The starting design was an 82-residue minibinder, with four strands in its fold, modelled against a group-specific protein from the Bacillus cereus group. Its strands supplied most of the interface. The effects on binding reported here, like the structures, came from computation and were not measured.

Target sequence: MIEGTLIISKTDIEYLEENWGIRSSEKKEYELFLPTEEVVKIVIDPCTSIMKASLYDGDRLLLEHNIQVEKDCLGILCFKLPLRKYEIKIVTEVRNSPK

Starting binder sequence: SSSSSRYLMLILKYEDGTYLVVIKIEDEEDAREVLRELRRLLGTEVIYYIRGGGPYVSARVTEEQADEVDAFIRYFFYIRNQ

On the binder's first strand, L8 rested against target L6, I8, Y30 and L32, L10 met target V40, and L12 met target L34 and I88. Binder Y49 and Y56, on the third and fourth strands, covered the target stretch from L32 to P35, each hydrogen bonding to the backbone of F33. Binder K24 bonded to the backbone of target E31, and R74, on the second helix, formed a salt bridge with target E93. Each candidate carried substitutions in the binder and was compared with the incumbent, the best design up to that point, which was initially this one.

The first candidate combined I to R at position 11, K to E at position 24 and Y to W at position 56. Its predicted affinity declined sharply, and it could not be placed reliably on the target. I11 had only brushed target E3, G4 and T5, whereas K24 and Y56 had supplied hydrogen bonds to target E31 and F33. Reversing a charge and enlarging a ring could each have disturbed those bonds, but the effects were not separable.

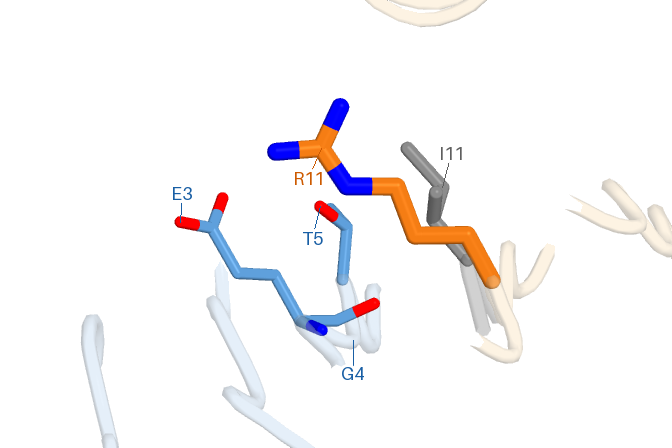
I to R at position 11 near target E3, G4 and T5, with the variant laid onto the earlier pose; in close-ups the old side chain is gray, the new one orange and target residues blue. Throughout, dashed lines are the polar contacts of just the one model drawn; the text goes by what most predictions agree on, which may be fewer bonds.

On computed binding, D to K at position 70 seemed neutral. The aspartate, on the second helix, had no consistent partner. The lysine formed a salt bridge with target E31 and lay against F33, but the binder adopted a different pose to do so. The new charge pair brought no net gain, and the incumbent stayed.

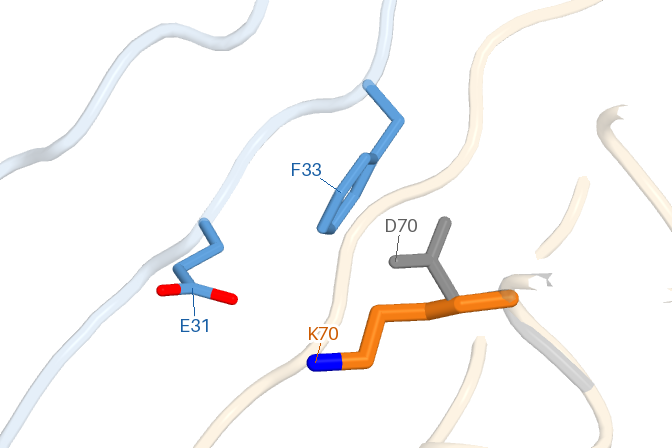
D to K at position 70 with target E31 and F33, the old binder laid onto the new pose.

The change from R to V at position 51 seemed to do nothing to predicted binding and was not kept. Both side chains leaned on target F33 from a binder loop, and L10 additionally reached target F79 in the candidate. The arginine's charge was apparently dispensable, since a small hydrocarbon served about as well beside the aromatic ring.

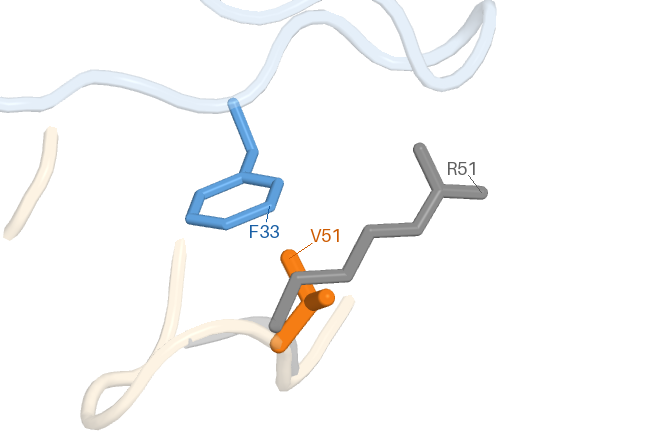
R to V at position 51 beside target F33, the old binder laid onto the new pose.

In the calculation, Y to K at position 7, Y to L at position 56 and S to A at position 58 together appeared to compromise binding severely. No dependable pose emerged. Y7 had rested on target I7, Y56 had covered target L32 and F33, and S58 had grazed target P35. Leucine cannot supply tyrosine's hydroxyl, which may have mattered, although two rings were removed at once and no single substitution could be blamed.

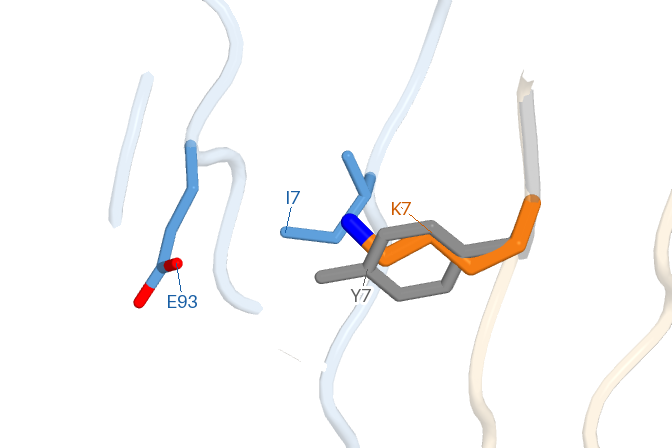
Y to K at position 7 with target I7 and E93, the variant laid onto the earlier pose.

The variant with S to G at position 58 showed poorer predicted binding, and its placement was uncertain. The serine's faint contact with target P35 hardly explained this. Glycine makes a backbone more flexible and is generally unfavorable in strands, so it may have loosened the fourth strand, which also carries Y56.

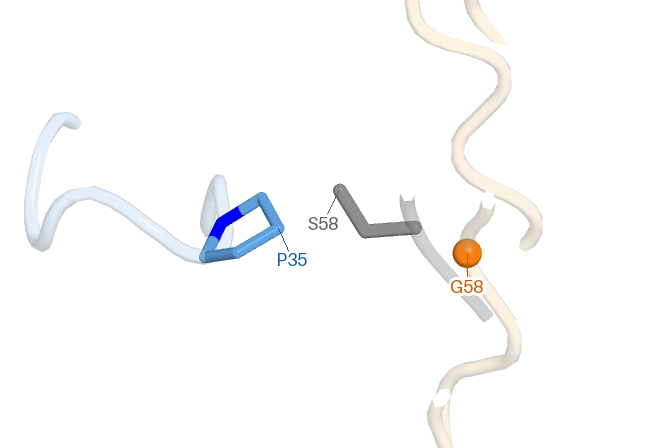
S to G at position 58 near target P35.

For Y to N at position 49, the predicted affinity fell steeply, leaving no trustworthy model of the complex. The tyrosine had spread across target F33, L34 and P35 while hydrogen bonding to the F33 backbone. Asparagine can also form hydrogen bonds, but it is much shorter and lacks a broad nonpolar face, so it probably could fill neither role.

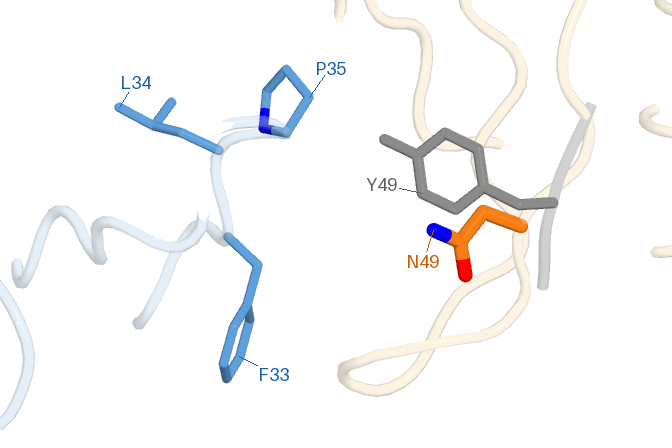
Y to N at position 49 with target F33, L34 and P35.

A candidate with K to L at position 13, R to E at position 51 and R to M at position 74 seemed to hurt computed binding. The pose shifted, and Y56 gained a bond to the backbone of target E31. L13 made only glancing contacts, with target I2, E3 and E87 to K89, while E51 still lay against target F33. M74 gave up the salt bridge to target E93 and found no other partner, a possible cost that this combination did not isolate.

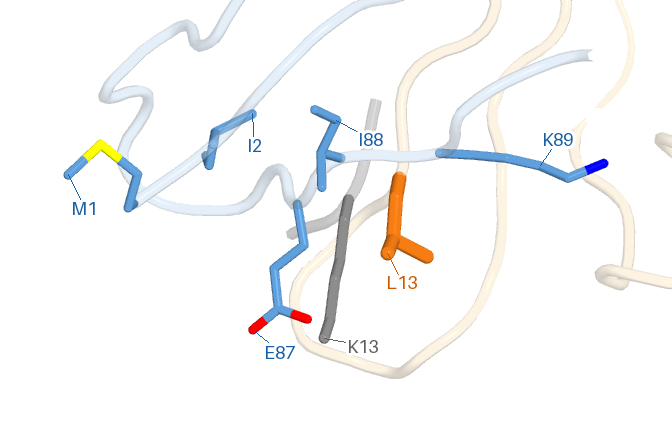
K to L at position 13 with target M1, I2, E87, I88 and K89.

The change from L to W at position 10 seemed to hurt predicted binding badly, and the binder had no well-defined position. The leucine had pointed from the first strand toward target V40. Tryptophan is also hydrophobic, but its rigid double ring was probably too large for this space between the chains.

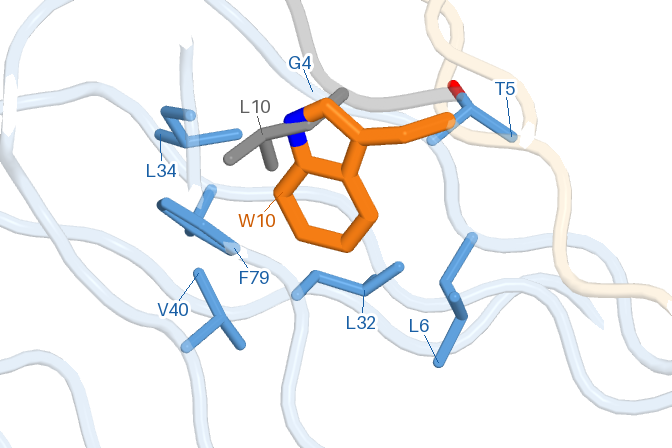
L to W at position 10 among target G4, T5, L6, L32, L34, V40 and F79.

As modelled, G to K at position 52, D to K at position 70 and R to E at position 74 appeared to boost binding, and this candidate became the incumbent. K52 lay against target F33, which the glycine had only skimmed. K70, in place of the unpartnered aspartate, met target I7, while E74 merely approached I7 and lacked the former salt bridge to target E93.

The pose also shifted. Binder K13 formed a backbone hydrogen bond with target E3, E15 bonded to the backbone of target M1, and L10 reached target F79, while Y7 left target I7 and L12 left target I88. Closer pairing with the target's N-terminal strand plausibly outweighed these losses. K70 had been neutral alone, so the gain presumably needed at least one of the other substitutions.

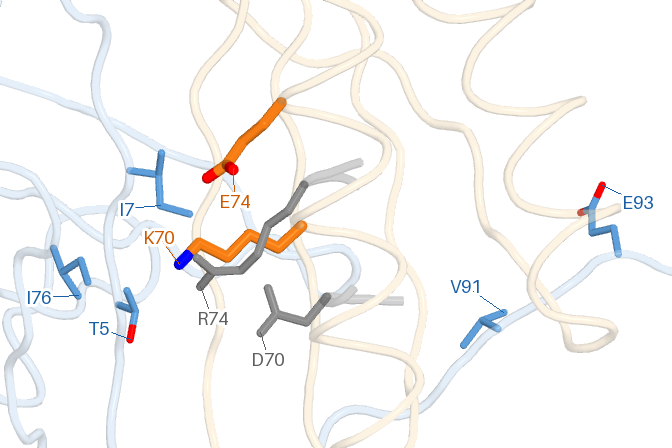
R to E at position 74 and D to K at position 70 with target T5, I7, I76, V91 and E93.

The variant with R to W at position 60 showed better predicted binding and replaced the incumbent, carrying the three preceding substitutions forward. From the fourth strand, the arginine had made marginal contact with target I88 and I90. The tryptophan settled against T92 in a target helix, and binder Y49 regained contact with target F33. A broad, uncharged ring probably covered this surface better than a flexible, charged chain.

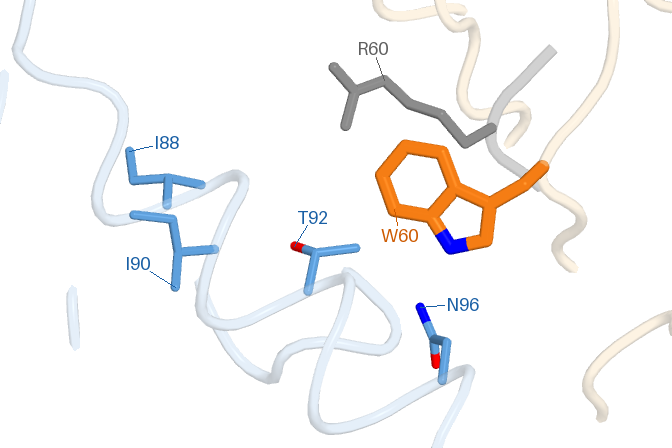
R to W at position 60 with target I88, I90, T92 and N96.

For Y to I at position 49, the predicted affinity declined. Isoleucine kept contact with target P35 but lost F33, L34 and the hydrogen bond to the F33 backbone. A new salt bridge between binder R51 and target E37 did not compensate. Taken with the asparagine result, this suggested that the site needed tyrosine's combination of reach, ring and hydroxyl.

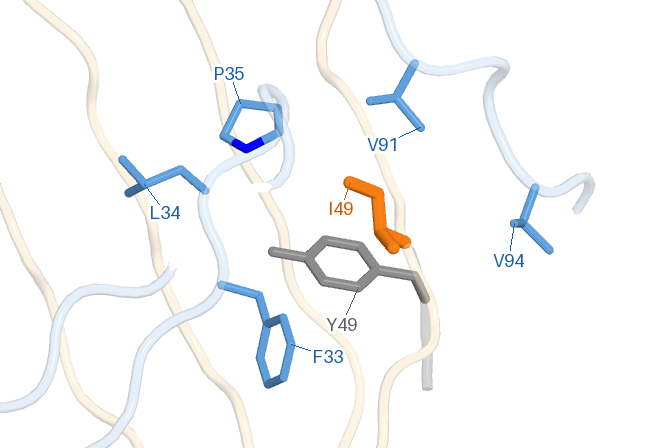
Y to I at position 49 with target F33, L34, P35, V91 and V94.

Combining L to A at position 10, I to R at position 47 and W to Y at position 60 seemed very damaging to computed binding, and no credible pose was found. In the incumbent, L10 lay among target L32, V40 and F79, I47 met target P35, and W60 met target T92. Alanine could have left a cavity, arginine brought charge to a nonpolar contact, and tyrosine offered a smaller ring. Any of these might have contributed.

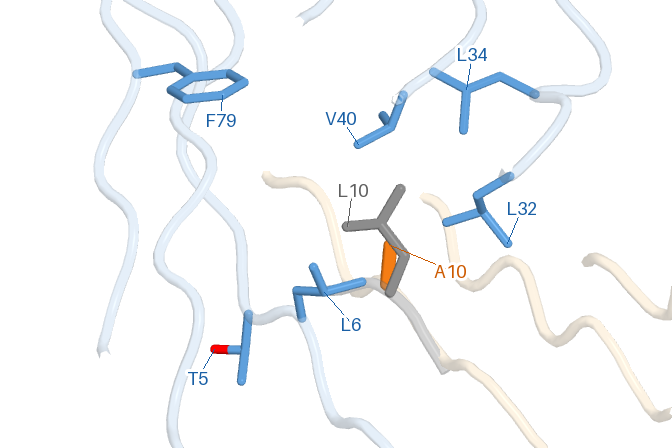
L to A at position 10 among target T5, L6, L32, L34, V40 and F79.

The joint change of S to N at position 5, K to I at position 24 and E to W at position 74 seemed to do little to predicted binding, so the incumbent remained. N5 came loosely near target S9 and T11, and W74 had no lasting contact. I24 exchanged the hydrogen bond to target E31 for nonpolar contact with L32, while binder Y49 drew away from target F33 and L34. Gains and losses may have cancelled, but the lysine was evidently replaceable in this context.

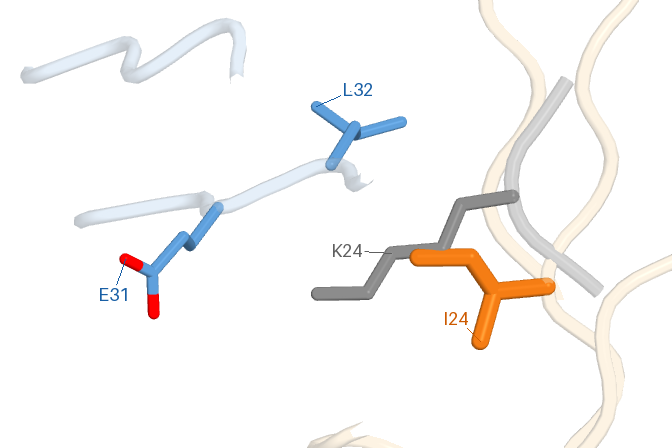
K to I at position 24 with target E31 and L32.

In the model, L to K at position 12 appeared to compromise binding heavily, and the complex could not be resolved with confidence. The leucine had sat against target I2 and L34. Lysine would put a charge between these hydrocarbons, and the cost of removing it from water was a likely cause.

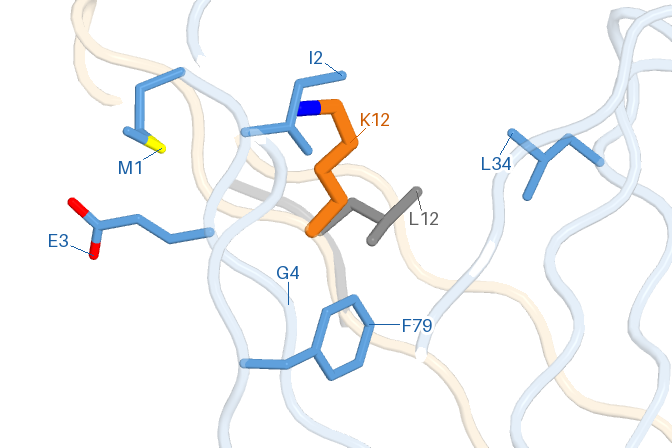
L to K at position 12 with target M1, I2, E3, G4, L34 and F79, the variant laid onto the earlier pose.

The variant with V to W at position 22 showed much poorer predicted binding. The valine, on the second strand, had been in light contact with target L32 through P35, whereas the tryptophan pressed against target L32, L34 and I88. These firmer contacts did not explain the decline. The large ring may have crowded an interface that already fitted closely.

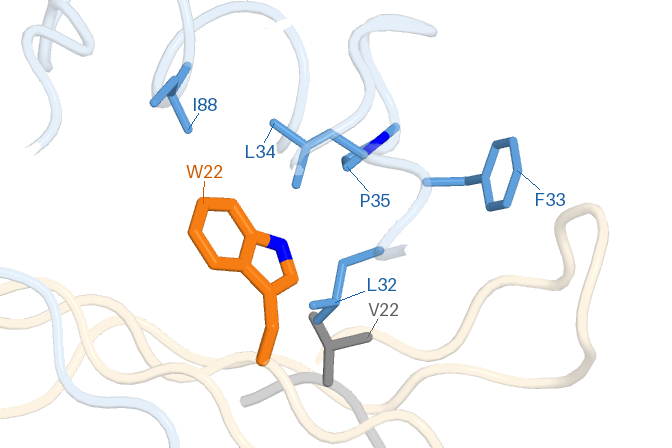
V to W at position 22 with target L32, F33, L34, P35 and I88.

With S to T at position 5, L to W at position 10 and Y to N at position 56, the predicted affinity dropped sharply and the pose was indeterminate. S5 had no regular partner, but Y56 had covered target L32 and F33 and bonded to the backbones of E31 and F33. Tryptophan at position 10, here facing target L32, V40 and F79, had already caused a large loss alone, so the result said little about the other substitutions.

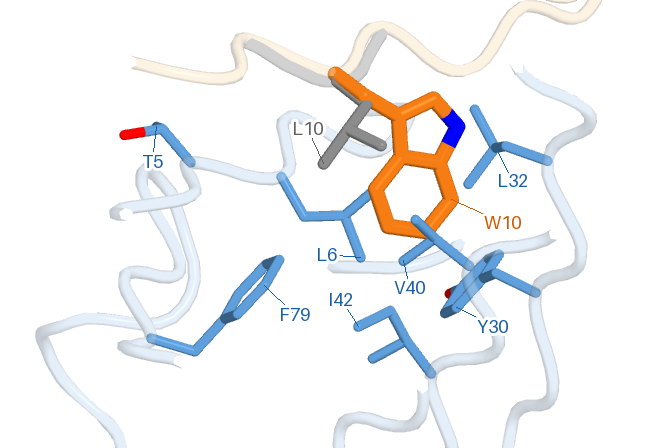
L to W at position 10 with target T5, L6, Y30, L32, V40, I42 and F79, the variant laid onto the earlier pose.

Together, D to Q at position 16, L to V at position 20 and R to H at position 51 seemed to hurt computed binding greatly. Loop position 16 stayed clear of the target, and H51 retained the contact with target F33. The evident difference was on the second strand, where the shorter V20 no longer reached target P35. That loss may have contributed, though it was not tested alone.

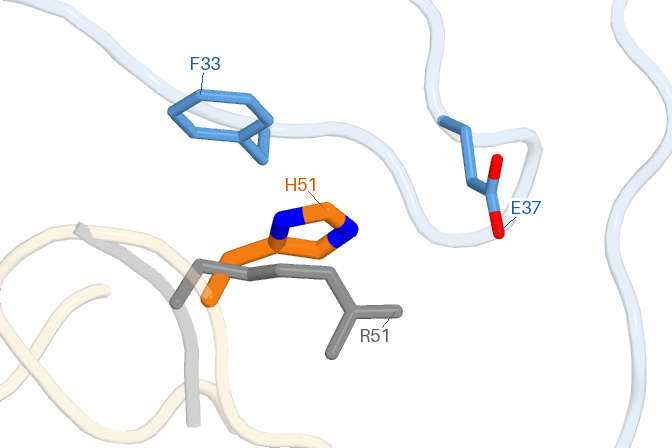
R to H at position 51 with target F33 and E37.

The combined change of S to L at position 3, L to A at position 10 and E to R at position 15 seemed to hurt predicted binding considerably. Position 3 remained unengaged. A10 only skimmed target T5 and L32, giving up the leucine's fit against L32, V40 and F79. R15 lost the bond to the backbone of target M1, and binder Y49 lost contact with target F33. An underfilled hydrophobic site and a looser strand end were both plausible causes.

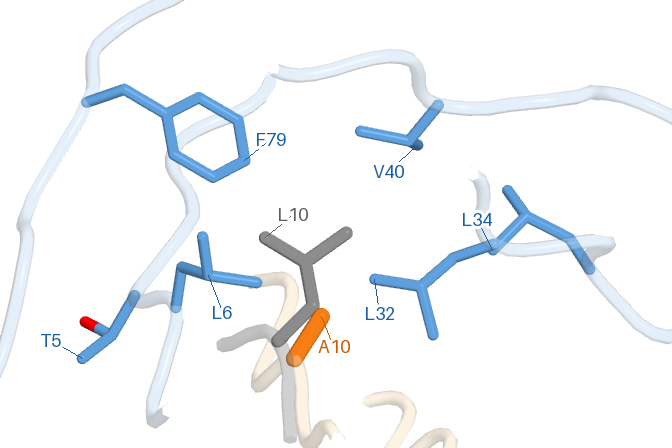
L to A at position 10 with target T5, L6, L32, L34, V40 and F79.

By the calculation, I to R at position 11 on its own appeared to weaken binding. The backbone hydrogen bond with target T5 persisted, and binder R51 gained a salt bridge to target E37, so the contacts did not account for the result. Branched isoleucine favors strand geometry more than arginine does and may have steadied the pairing.

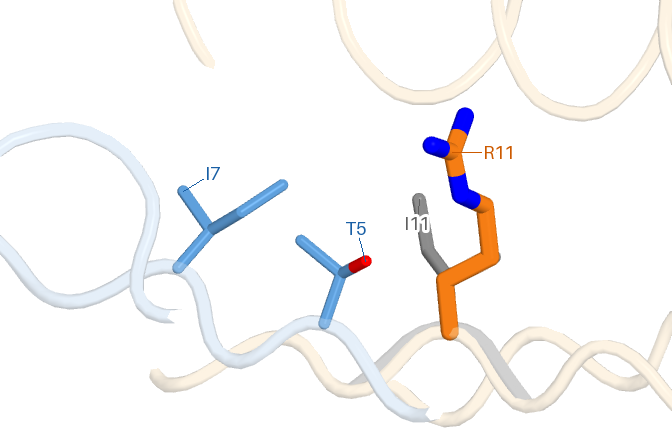
I to R at position 11 with target T5 and I7.

The best design overall was therefore the incumbent carrying G to K at position 52, R to W at position 60, D to K at position 70 and R to E at position 74. Its predicted binding was far better than that of the starting design, and its interface was modelled with confidence.

Final binder sequence: SSSSSRYLMLILKYEDGTYLVVIKIEDEEDAREVLRELRRLLGTEVIYYIRKGGPYVSAWVTEEQADEVKAFIEYFFYIRNQ

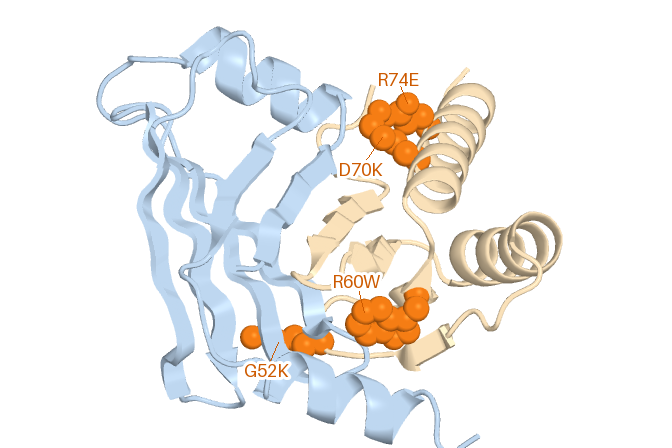
The whole final complex, with the target pale blue, the binder pale orange and the side chains that differ from the start as orange spheres.

The predictions favored a binder that paired with the target's N-terminal strand, here through backbone hydrogen bonds from binder M9, I11 and K13 to target I7, T5 and E3, with binder E15 securing target M1. Isoleucine was preferred to arginine at position 11. The alternating positions 8, 10 and 12 presented leucines to the hydrophobic surface formed by target I2, L6, I8, Y30, L32, L34, V40 and F79. Medium-sized nonpolar side chains appeared to suit this surface, although position 8 was never varied.

Along target E31 to P35, the predictions favored tyrosine at binder position 49, supplying both a ring and a hydrogen bond to the target backbone. Y56 played a similar part but was replaced only in combinations. Binder L20 and I47 added nonpolar cover over target P35, and tryptophan at position 60 was preferred to arginine beside target T92. Lysines at positions 52 and 70, against target F33 and I7, were favored as a set with E74, while position 51 accepted valine. The choices to avoid were tryptophan at positions 10 and 22, lysine at 12, shorter replacements for Y49 and glycine at 58. A new salt bridge was not by itself a sign of better predicted binding, which seemed to depend more on strand pairing and well-fitted nonpolar side chains.